# Side-chain substitutions in a minibinder against TsaE

The surface that the binder covers on TsaE, a tRNA threonylcarbamoyladenosine biosynthesis protein from Candidatus Caldatribacterium, is built mainly from helices and loops. The helices present aromatic side chains bordered by acidic ones, while a run of prolines, a glycine-rich loop and the start of the chain complete the site.

Target sequence: MREVAFWRTESPEETKRLGKEFVLGFCRPPVLVLLSGELGAGKTVFVKGMAQALGIPESEVRSPTFSLVHEYSGKPYPLYHMDFYRLSRWEEVVDLGFPEYLEGGGIVVVEWGEKFLSFFPPPFFWVQIGIVDECVRHIRVTHSGGGDDSRP

Starting binder sequence: MSEEERRKEIERLKRALEFHSKLAAKWIAYLADPANEPESEEEAAELYERFGKFLEGFAEIALRLYEAIKQ

Computed backbone of the complex, before any changes:
């Protein structure tokens, strides 16, 4: 895996803007994005930015921790927003329809997706949001190679 | 567990194994493509460790399926 971007943000607004820039600069659907970070790190804020890049109102984006999957009709491609926090076994991931979403031609973004990191063959992106300070985050973007379209 | 619950678990494990097999094909395609050759020893070690963990997951699902069917 290779680091393709590293960002420092000083507000949720910056984190959201970088979610938008991430889609516009890096995503070539179909694409899998694993999204890591502690509770409160800004994972869903980053997804709100990703949604903005696709013309999806950010007010429609909510954490799927309990619902497990949210589907959004984006343009030019859909956004599938998932959260694996409450899952403990791979077959539960399959039962959600995850294989079908991977074949759906859009962006699949999975909060807590690194819990099953060993199951995902390249290519995919791994976005890691680290808390540095109350308002400060580090965002590391790594790409797991394969038909390398990680270029901005 | 009830016989119904056991049958549902067997079906779930079969689907997981089938999907894992599709992921194995993607792993093989990736590893066979010269464009994906690791650029450093560290990248190679990381890649092979991930592939090894993937294979362990495959074996684990297969073993759980065997045990569920045997009972």
């Amino acid at each position: 895996m290779r680091e393709v971007a590293f960002w420092r943000t000083e507000s949720p607004e910056e984190t959201k803007r970088l979610g938008k820039e991430f889609v516009l600069g890096f995503c070539r659907p179909p694409v899998l994005v694993l999204l890591s970070g502690e509770l409160g790190a800004g994972k869903t804020v980053f997804v709100k930015g990703m949604a903005q890049a696709l013309g999806i109102p950010e007010s429609e984006v909510r954490s799927p921790t309990f619902s497990l999957v949210h589907e959004y009709s984006g343009k030019p491609y859909p956004l599938y927003h998932m959260d694996f926090y409450r899952l403990s076994r791979w077959e539960e991931v399959v039962d959600l329809g995850f294989p079908e979403y991977l074949e759906g031609g859009g962006i699949v973004v999975v909060e807590w997706g690194e819990k099953f990191l060993s199951f995902f063959p390249p290519p995919f992106f791994w976005v890691q949001i680290g808390i540095v300070d109350e308002c400060v985050r580090h965002i590391r973007v790594t790409h797991s190679g394969g038909g390398d379209d990680s270029r901005p | 567990m009830s016989e119904e619950e056991r049958r549902k678990e067997i079906e779930r494990l079969k689907r997981a194994l089938e999907f894992h097999s599709k992921l194995a094909a993607k792993w093989i395609a990736y590893l066979a493509d010269p464009a994906n050759e690791p650029e450093s020893e560290e990248e190679a070690a990381e890649l092979y460790e991930r592939f090894g963990k993937f294979l362990e997951g495959f074996a684990e699902i297969a073993l759980r399926l065997y045990e569920a069917i045997k009972q």

The 71-residue binder meets this surface with two helices. Its Phe19 lies against the target's Trp90, Val94, Phe98, Pro99 and Leu102, and its charged residues pair with the target's Arg2, Arg89, Glu91 and Asp95. All structures here are predicted, and the binding outcomes are computed from their interfaces rather than measured. Each step modifies the current lead, meaning the best design so far, and is compared with it.

## Step 1: R12W

R12W replaces an arginine in the binder's first helix that forms a salt bridge with target Asp95, rests on Glu91 and lies near the like-charged Arg89. What follows is a predicted impairment of binding. The variant has no reliable bound arrangement, and losing the salt bridge probably outweighs any relief from repulsion.

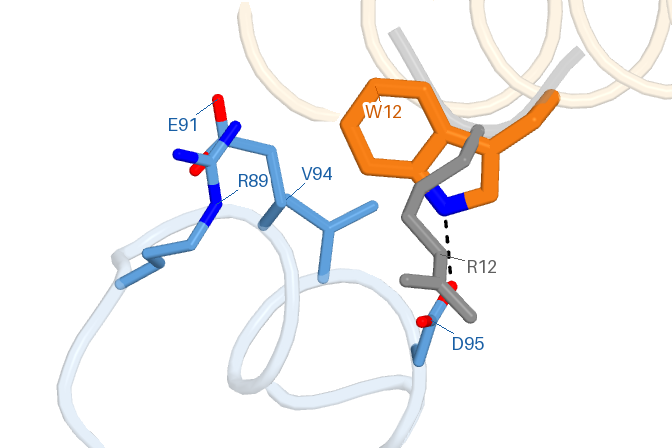
R12W beside target Arg89, Glu91 and Asp95, with the old side chain gray, the new one orange and target residues blue. The close-ups each come from a single predicted structure, whose polar contacts are dashed; the text goes by what most predictions agree on, which may be fewer bonds.

## Step 2: I61Y

Ile61, in the binder's second helix, only grazes target Trp90 and Phe119. The I61Y variant is predicted to be a weaker binder than the current lead. Its placement is uncertain, perhaps because tyrosine needs more room than these aromatic neighbors leave.

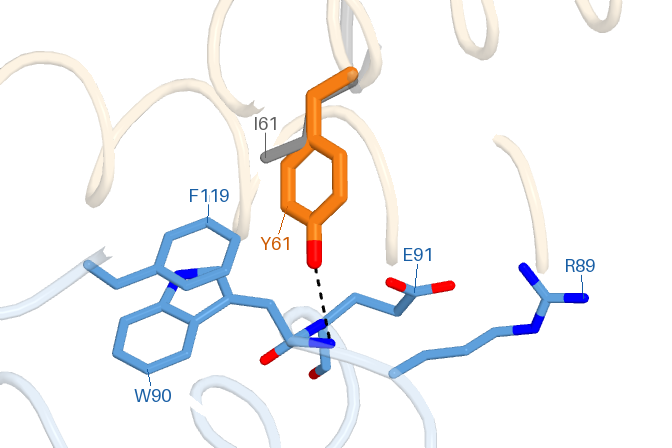
I61Y near target Arg89, Trp90, Glu91 and Phe119.

## Step 3: A16F and R50M

The binder's Ala16 sits against target Glu91, while its Arg50 contacts target Met1 and Phe124 and hydrogen-bonds to the Phe120 backbone. After A16F and R50M, the predicted affinity is much lower. No dependable complex emerges. Added bulk at position 16 or the loss of a hydrogen-bond donor at position 50 could be responsible.

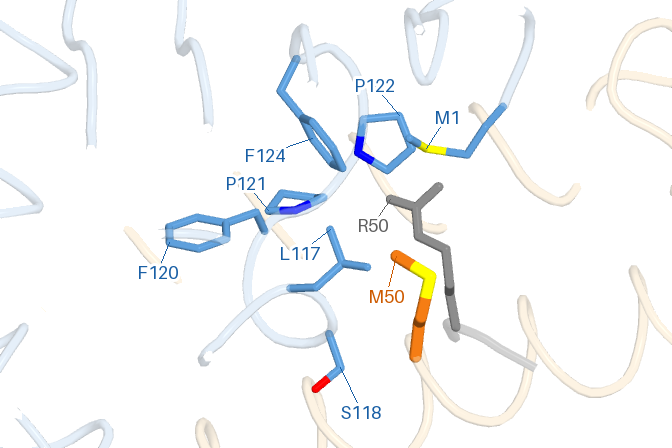
R50M among target Met1, Phe120, Pro122 and Phe124.

## Step 4: E39F and K53L

Glu39, in the binder's loop, forms a salt bridge with target Arg2, and Lys53, in its second helix, leans on target Ser118. The sequence containing E39F and K53L is expected to bind far more loosely. Its contacts cannot be assigned. Both substitutions put hydrophobic groups beside polar partners, a plausible cost that cannot be divided between them.

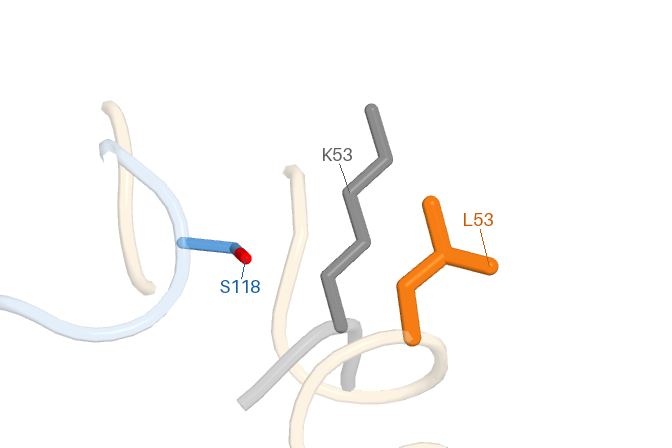
K53L beside target Ser118, with the variant laid onto the earlier design's pose.

## Step 5: W27F

The binder is changed by W27F, at a first-helix position resting on target Pro121 and Pro122. The predicted result is enhanced binding, and this variant becomes the current lead. Phe27 keeps both proline contacts, although binder Phe19 loses target Leu102 and binder Lys26 loses target Pro121. Aromatic faces pair well with proline rings, and the smaller ring may fit more comfortably, but the contacts alone do not explain the gain.

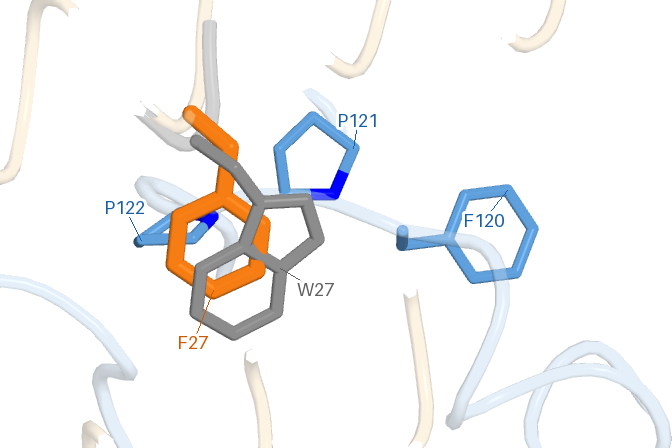
W27F against target Phe120, Pro121 and Pro122.

## Step 6: K53Q

In the current lead, Lys53 makes only glancing contact with target Ser118. The K53Q variant is modelled as a weaker binder. Glutamine brushes the same serine, so the contacts offer no explanation, although the positive charge may be useful at longer range.

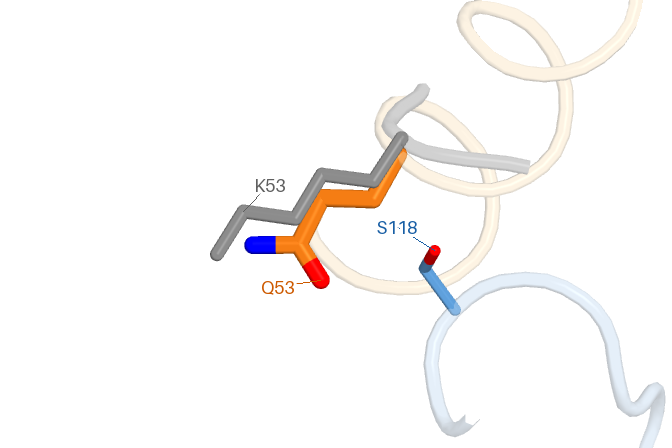
K53Q next to target Ser118.

## Step 7: F54Q

Phe54, in the binder's second helix, lies against target Phe119. After F54Q, the computed affinity is far lower. The binder has no well-defined position, probably because a polar amide cannot reproduce the packing between aromatic rings.

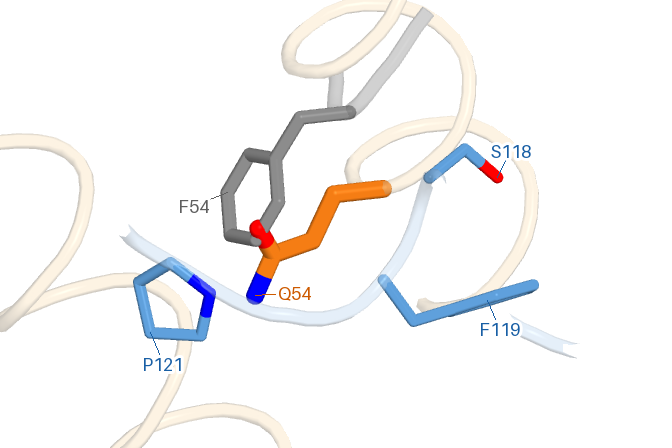
F54Q near target Ser118, Phe119 and Pro121.

## Step 8: A16F and L17V

The binder's Ala16 touches target Glu91, whereas its first-helix neighbor Leu17 has no persistent target contact. The sequence containing A16F and L17V is predicted to bind much more loosely. Its docking is unresolved. Crowding at position 16 is again a candidate, but valine also favors helices less than leucine does.

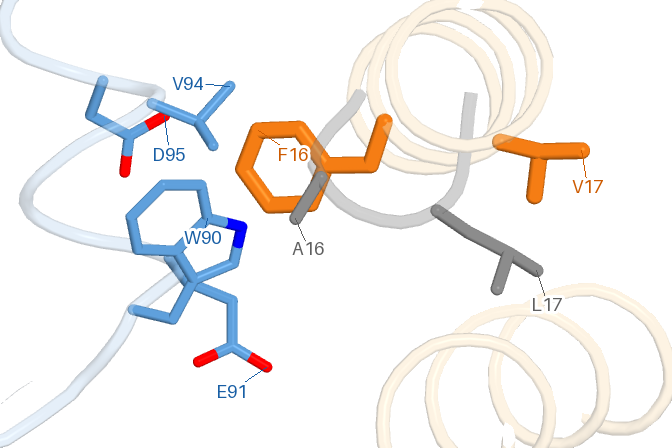
A16F and L17V with target Trp90, Glu91, Val94 and Asp95.

## Step 9: F27L

F27L removes the binder ring that covers target Pro121 and Pro122. What follows is a severe predicted impairment, with no trustworthy bound structure. Since tryptophan and phenylalanine both engage these prolines, the site appears to need a flat aromatic face and not merely a hydrophobic group.

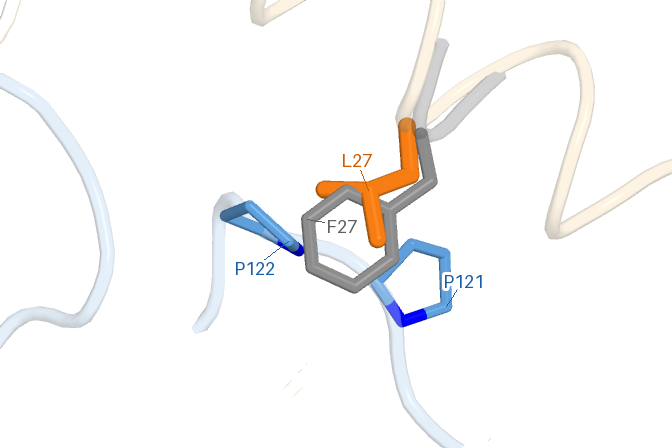
F27L by target Pro121 and Pro122, with the variant superimposed on the earlier design's pose.

## Step 10: L13F and K53N

Leu13, in the binder's first helix, contacts target Glu91, and binder Lys53 skims target Ser118. The variant with L13F and K53N is expected to be a much weaker binder than the current lead. It cannot be placed reliably. A larger ring may crowd the glutamate, and position 53 again loses its charge, but neither effect is isolated.

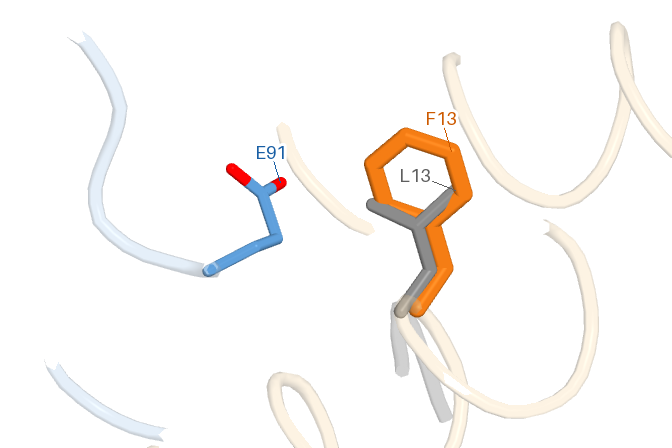
L13F beside target Glu91.

## Step 11: F54L

F54L exchanges the binder ring facing target Phe119 for an aliphatic side chain. After this substitution, the modelled affinity is much lower, and the interface is poorly defined. Leucine fails as glutamine does, which suggests that the size and shape of the ring matter beyond its hydrophobicity.

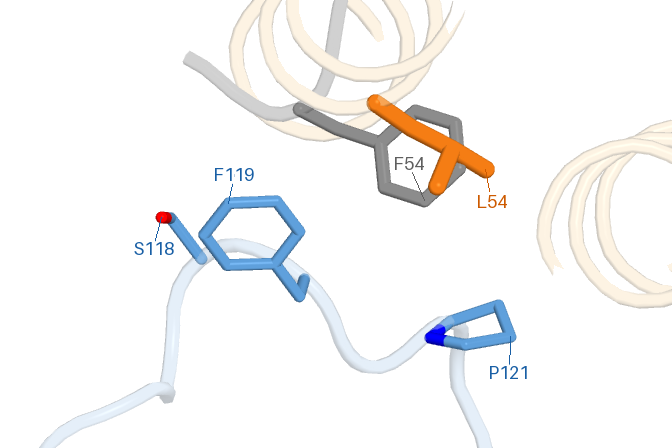
F54L near target Ser118, Phe119 and Pro121.

## Step 12: R50T

Arg50 reaches from the binder's second helix to target Met1, Phe124 and the backbone of Phe120. The sequence containing R50T is computed to bind far more loosely. No convincing complex results. Threonine can donate a hydrogen bond, but it is probably too short to span this gap.

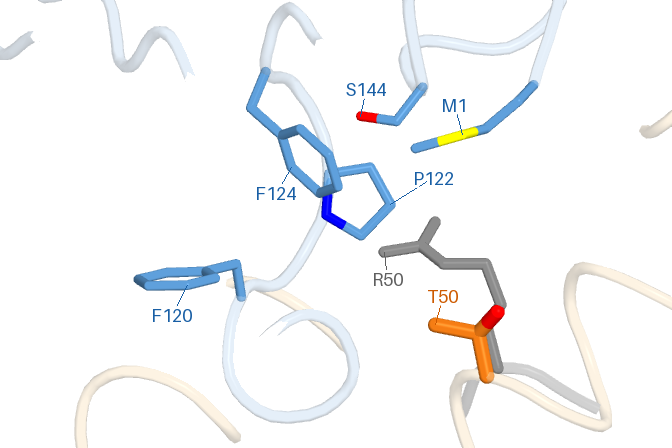
R50T among target Met1, Phe120, Phe124 and Ser144.

## Step 13: L47M

The binder is changed by L47M, at a second-helix position that only just reaches target Pro122. Predicted binding is enhanced, and the variant becomes the current lead, retaining W27F. Met47 now settles against that proline, plausibly because its unbranched chain extends further. Binder Arg50 also changes partners, giving up target Phe120 and Phe124 for a hydrogen bond to the Ser144 backbone.

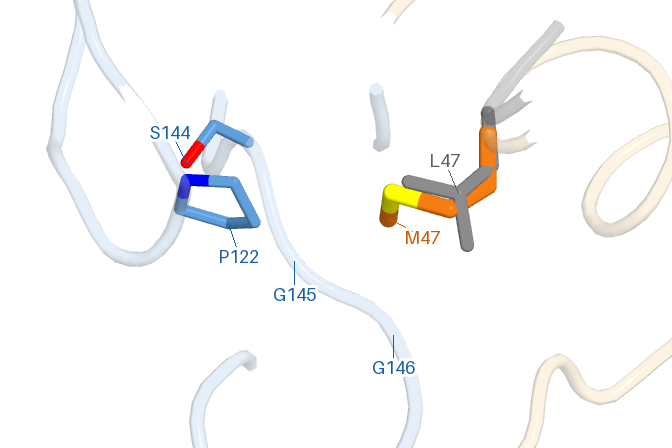
L47M with target Pro122, Ser144, Gly145 and Gly146.

## Step 14: Y30I and E39L

Tyr30, in the binder's first helix, covers target Pro122 and Pro123 and hydrogen-bonds to the Gly146 backbone, while binder Glu39 pairs with target Arg2. The variant with Y30I and E39L is predicted to be a far weaker binder. Its bound geometry is uncertain. Neither new side chain can make its predecessor's polar interaction, and either loss may contribute.

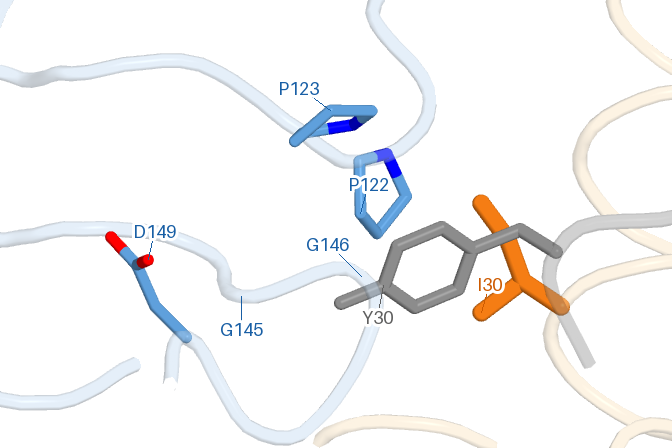
Y30I near target Pro122, Pro123, Gly145 and Gly146.

## Step 15: R50H and F54V

The binder's Arg50 hydrogen-bonds to the backbone of target Ser144, and its Phe54 meets target Phe119. After R50H and F54V, the expected affinity is much lower. No clear binding mode remains. Both side chains are shortened, and the earlier single substitutions suggest that either change could be harmful.

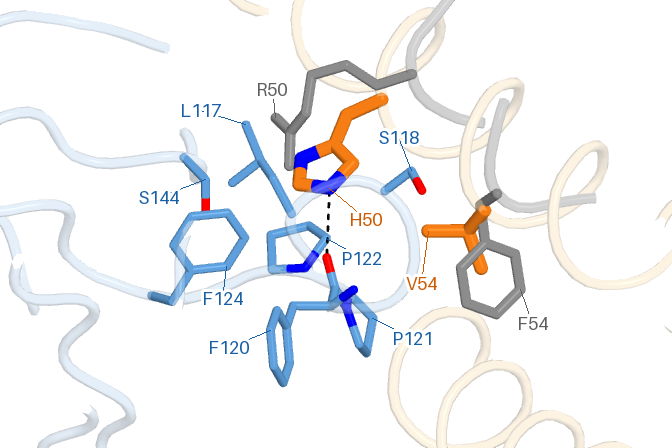
R50H and F54V with target Ser118, Phe120, Pro121, Phe124 and Ser144.

## Step 16: L23M

Leu23, in the binder's first helix, rests on target Pro121. The sequence containing L23M is predicted to bind much more loosely. Yet Met23 keeps the proline contact, and binder Ala16 gains one with target Val94. The contacts do not account for the drop, though ordering a more flexible side chain may carry a cost.

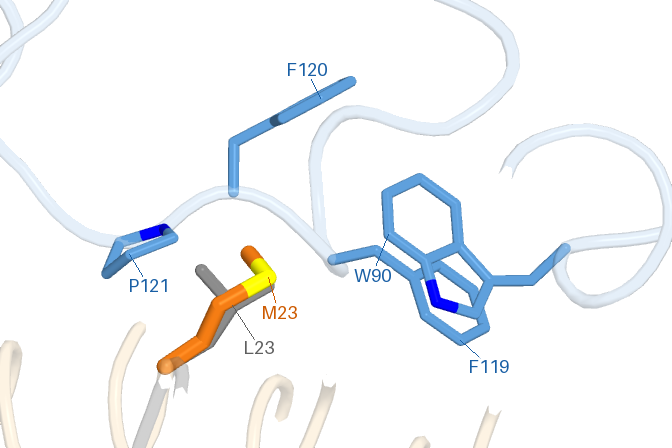
L23M among target Trp90, Phe119, Phe120 and Pro121.

## Step 17: E37P

E37P alters a binder loop residue that lightly touches target Gly147. What follows is a large predicted impairment. Pro37 makes no lasting target contact, and binder Tyr30 loses target Pro123. Binder Arg50 returns from target Ser144 to Phe120 and Phe124, while binder Arg64 comes against the like-charged target Arg89. Proline may restrict the loop and thereby shift both helices on the target.

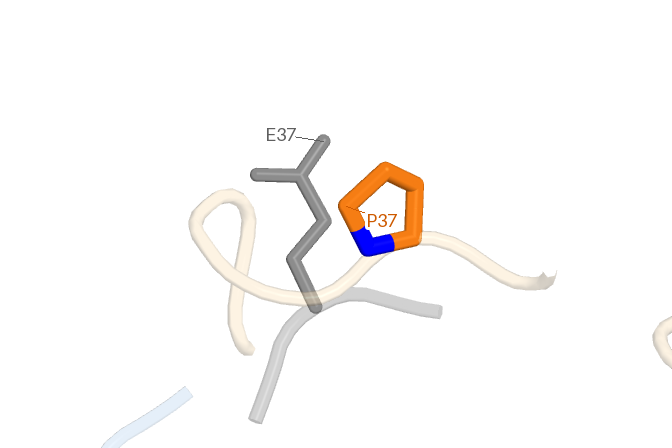
E37P, with no target residue close enough to be drawn.

## Step 18: A16F

Here the binder's Ala16, which abuts target Glu91, is replaced on its own. The A16F variant is modelled as a much weaker binder than the current lead, without a dependable bound position. The space probably cannot hold a ring. This substitution could therefore explain steps 3 and 8, although that does not clear its partners there.

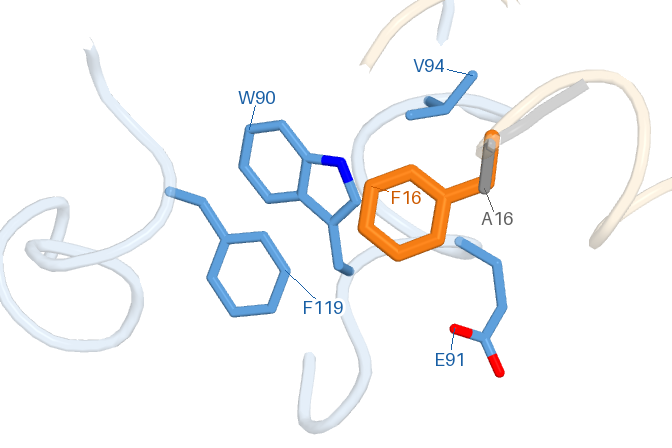
A16F near target Trp90, Glu91, Val94 and Phe119, with the variant overlaid on the earlier design's pose.

## Step 19: G57N and Y66L

In the binder's second helix, Gly57 scarcely meets target Phe119, and Tyr66 has no consistent target contact. After G57N and Y66L, the predicted affinity is higher, and both substitutions are kept. Asn57 hydrogen-bonds to the backbone and side chain of target Ser118 and lies against Phe119. Binder Leu66 stays off the interface, and binder Arg12 loses its packing with target Asp95 but keeps the salt bridge. The new contacts make Asn57 the likelier contributor, but no variant separates the two substitutions.

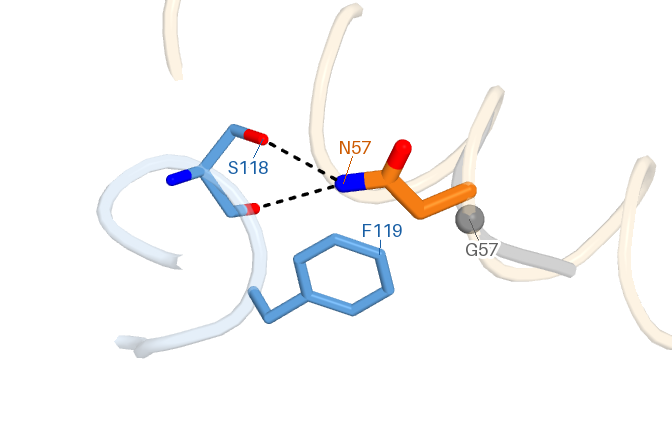
G57N beside target Ser118 and Phe119.

## The design with W27F, L47M, G57N and Y66L

The best design overall carries these four substitutions. It is predicted to bind far better than the starting design, and its interface is modelled with confidence.

Final binder sequence: MSEEERRKEIERLKRALEFHSKLAAKFIAYLADPANEPESEEEAAEMYERFGKFLENFAEIALRLLEAIKQ

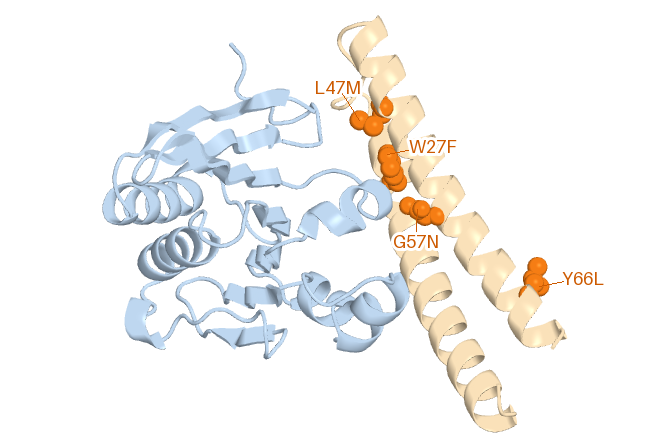
The whole final complex, with the target pale blue, the binder pale orange and side chains that differ from the start as orange spheres.

The predictions favor a binder that covers the target's aromatic and proline surface with closely fitted side chains. Binder Phe54 suits target Phe119, and binder Phe27 suits target Pro121 and Pro122 better than tryptophan and far better than leucine. Methionine is preferred to leucine at binder position 47, but the reverse holds at position 23. Binder Phe19 spans the patch around target Trp90, although no substitution tests it.

Around this core, the favored binder uses the long Arg50 to reach the target backbone and keeps Lys53. It also pairs its Arg12 with target Asp95. Its Tyr30, Glu39 and Asn57 engage target Gly146, Arg2 and Ser118, respectively, though the evidence for these three comes only from paired substitutions. The predictions argue against bulky rings at binder positions 12, 16 and 61, against shortening position 50, against removing the rings at positions 27 and 54, and against proline at loop position 37.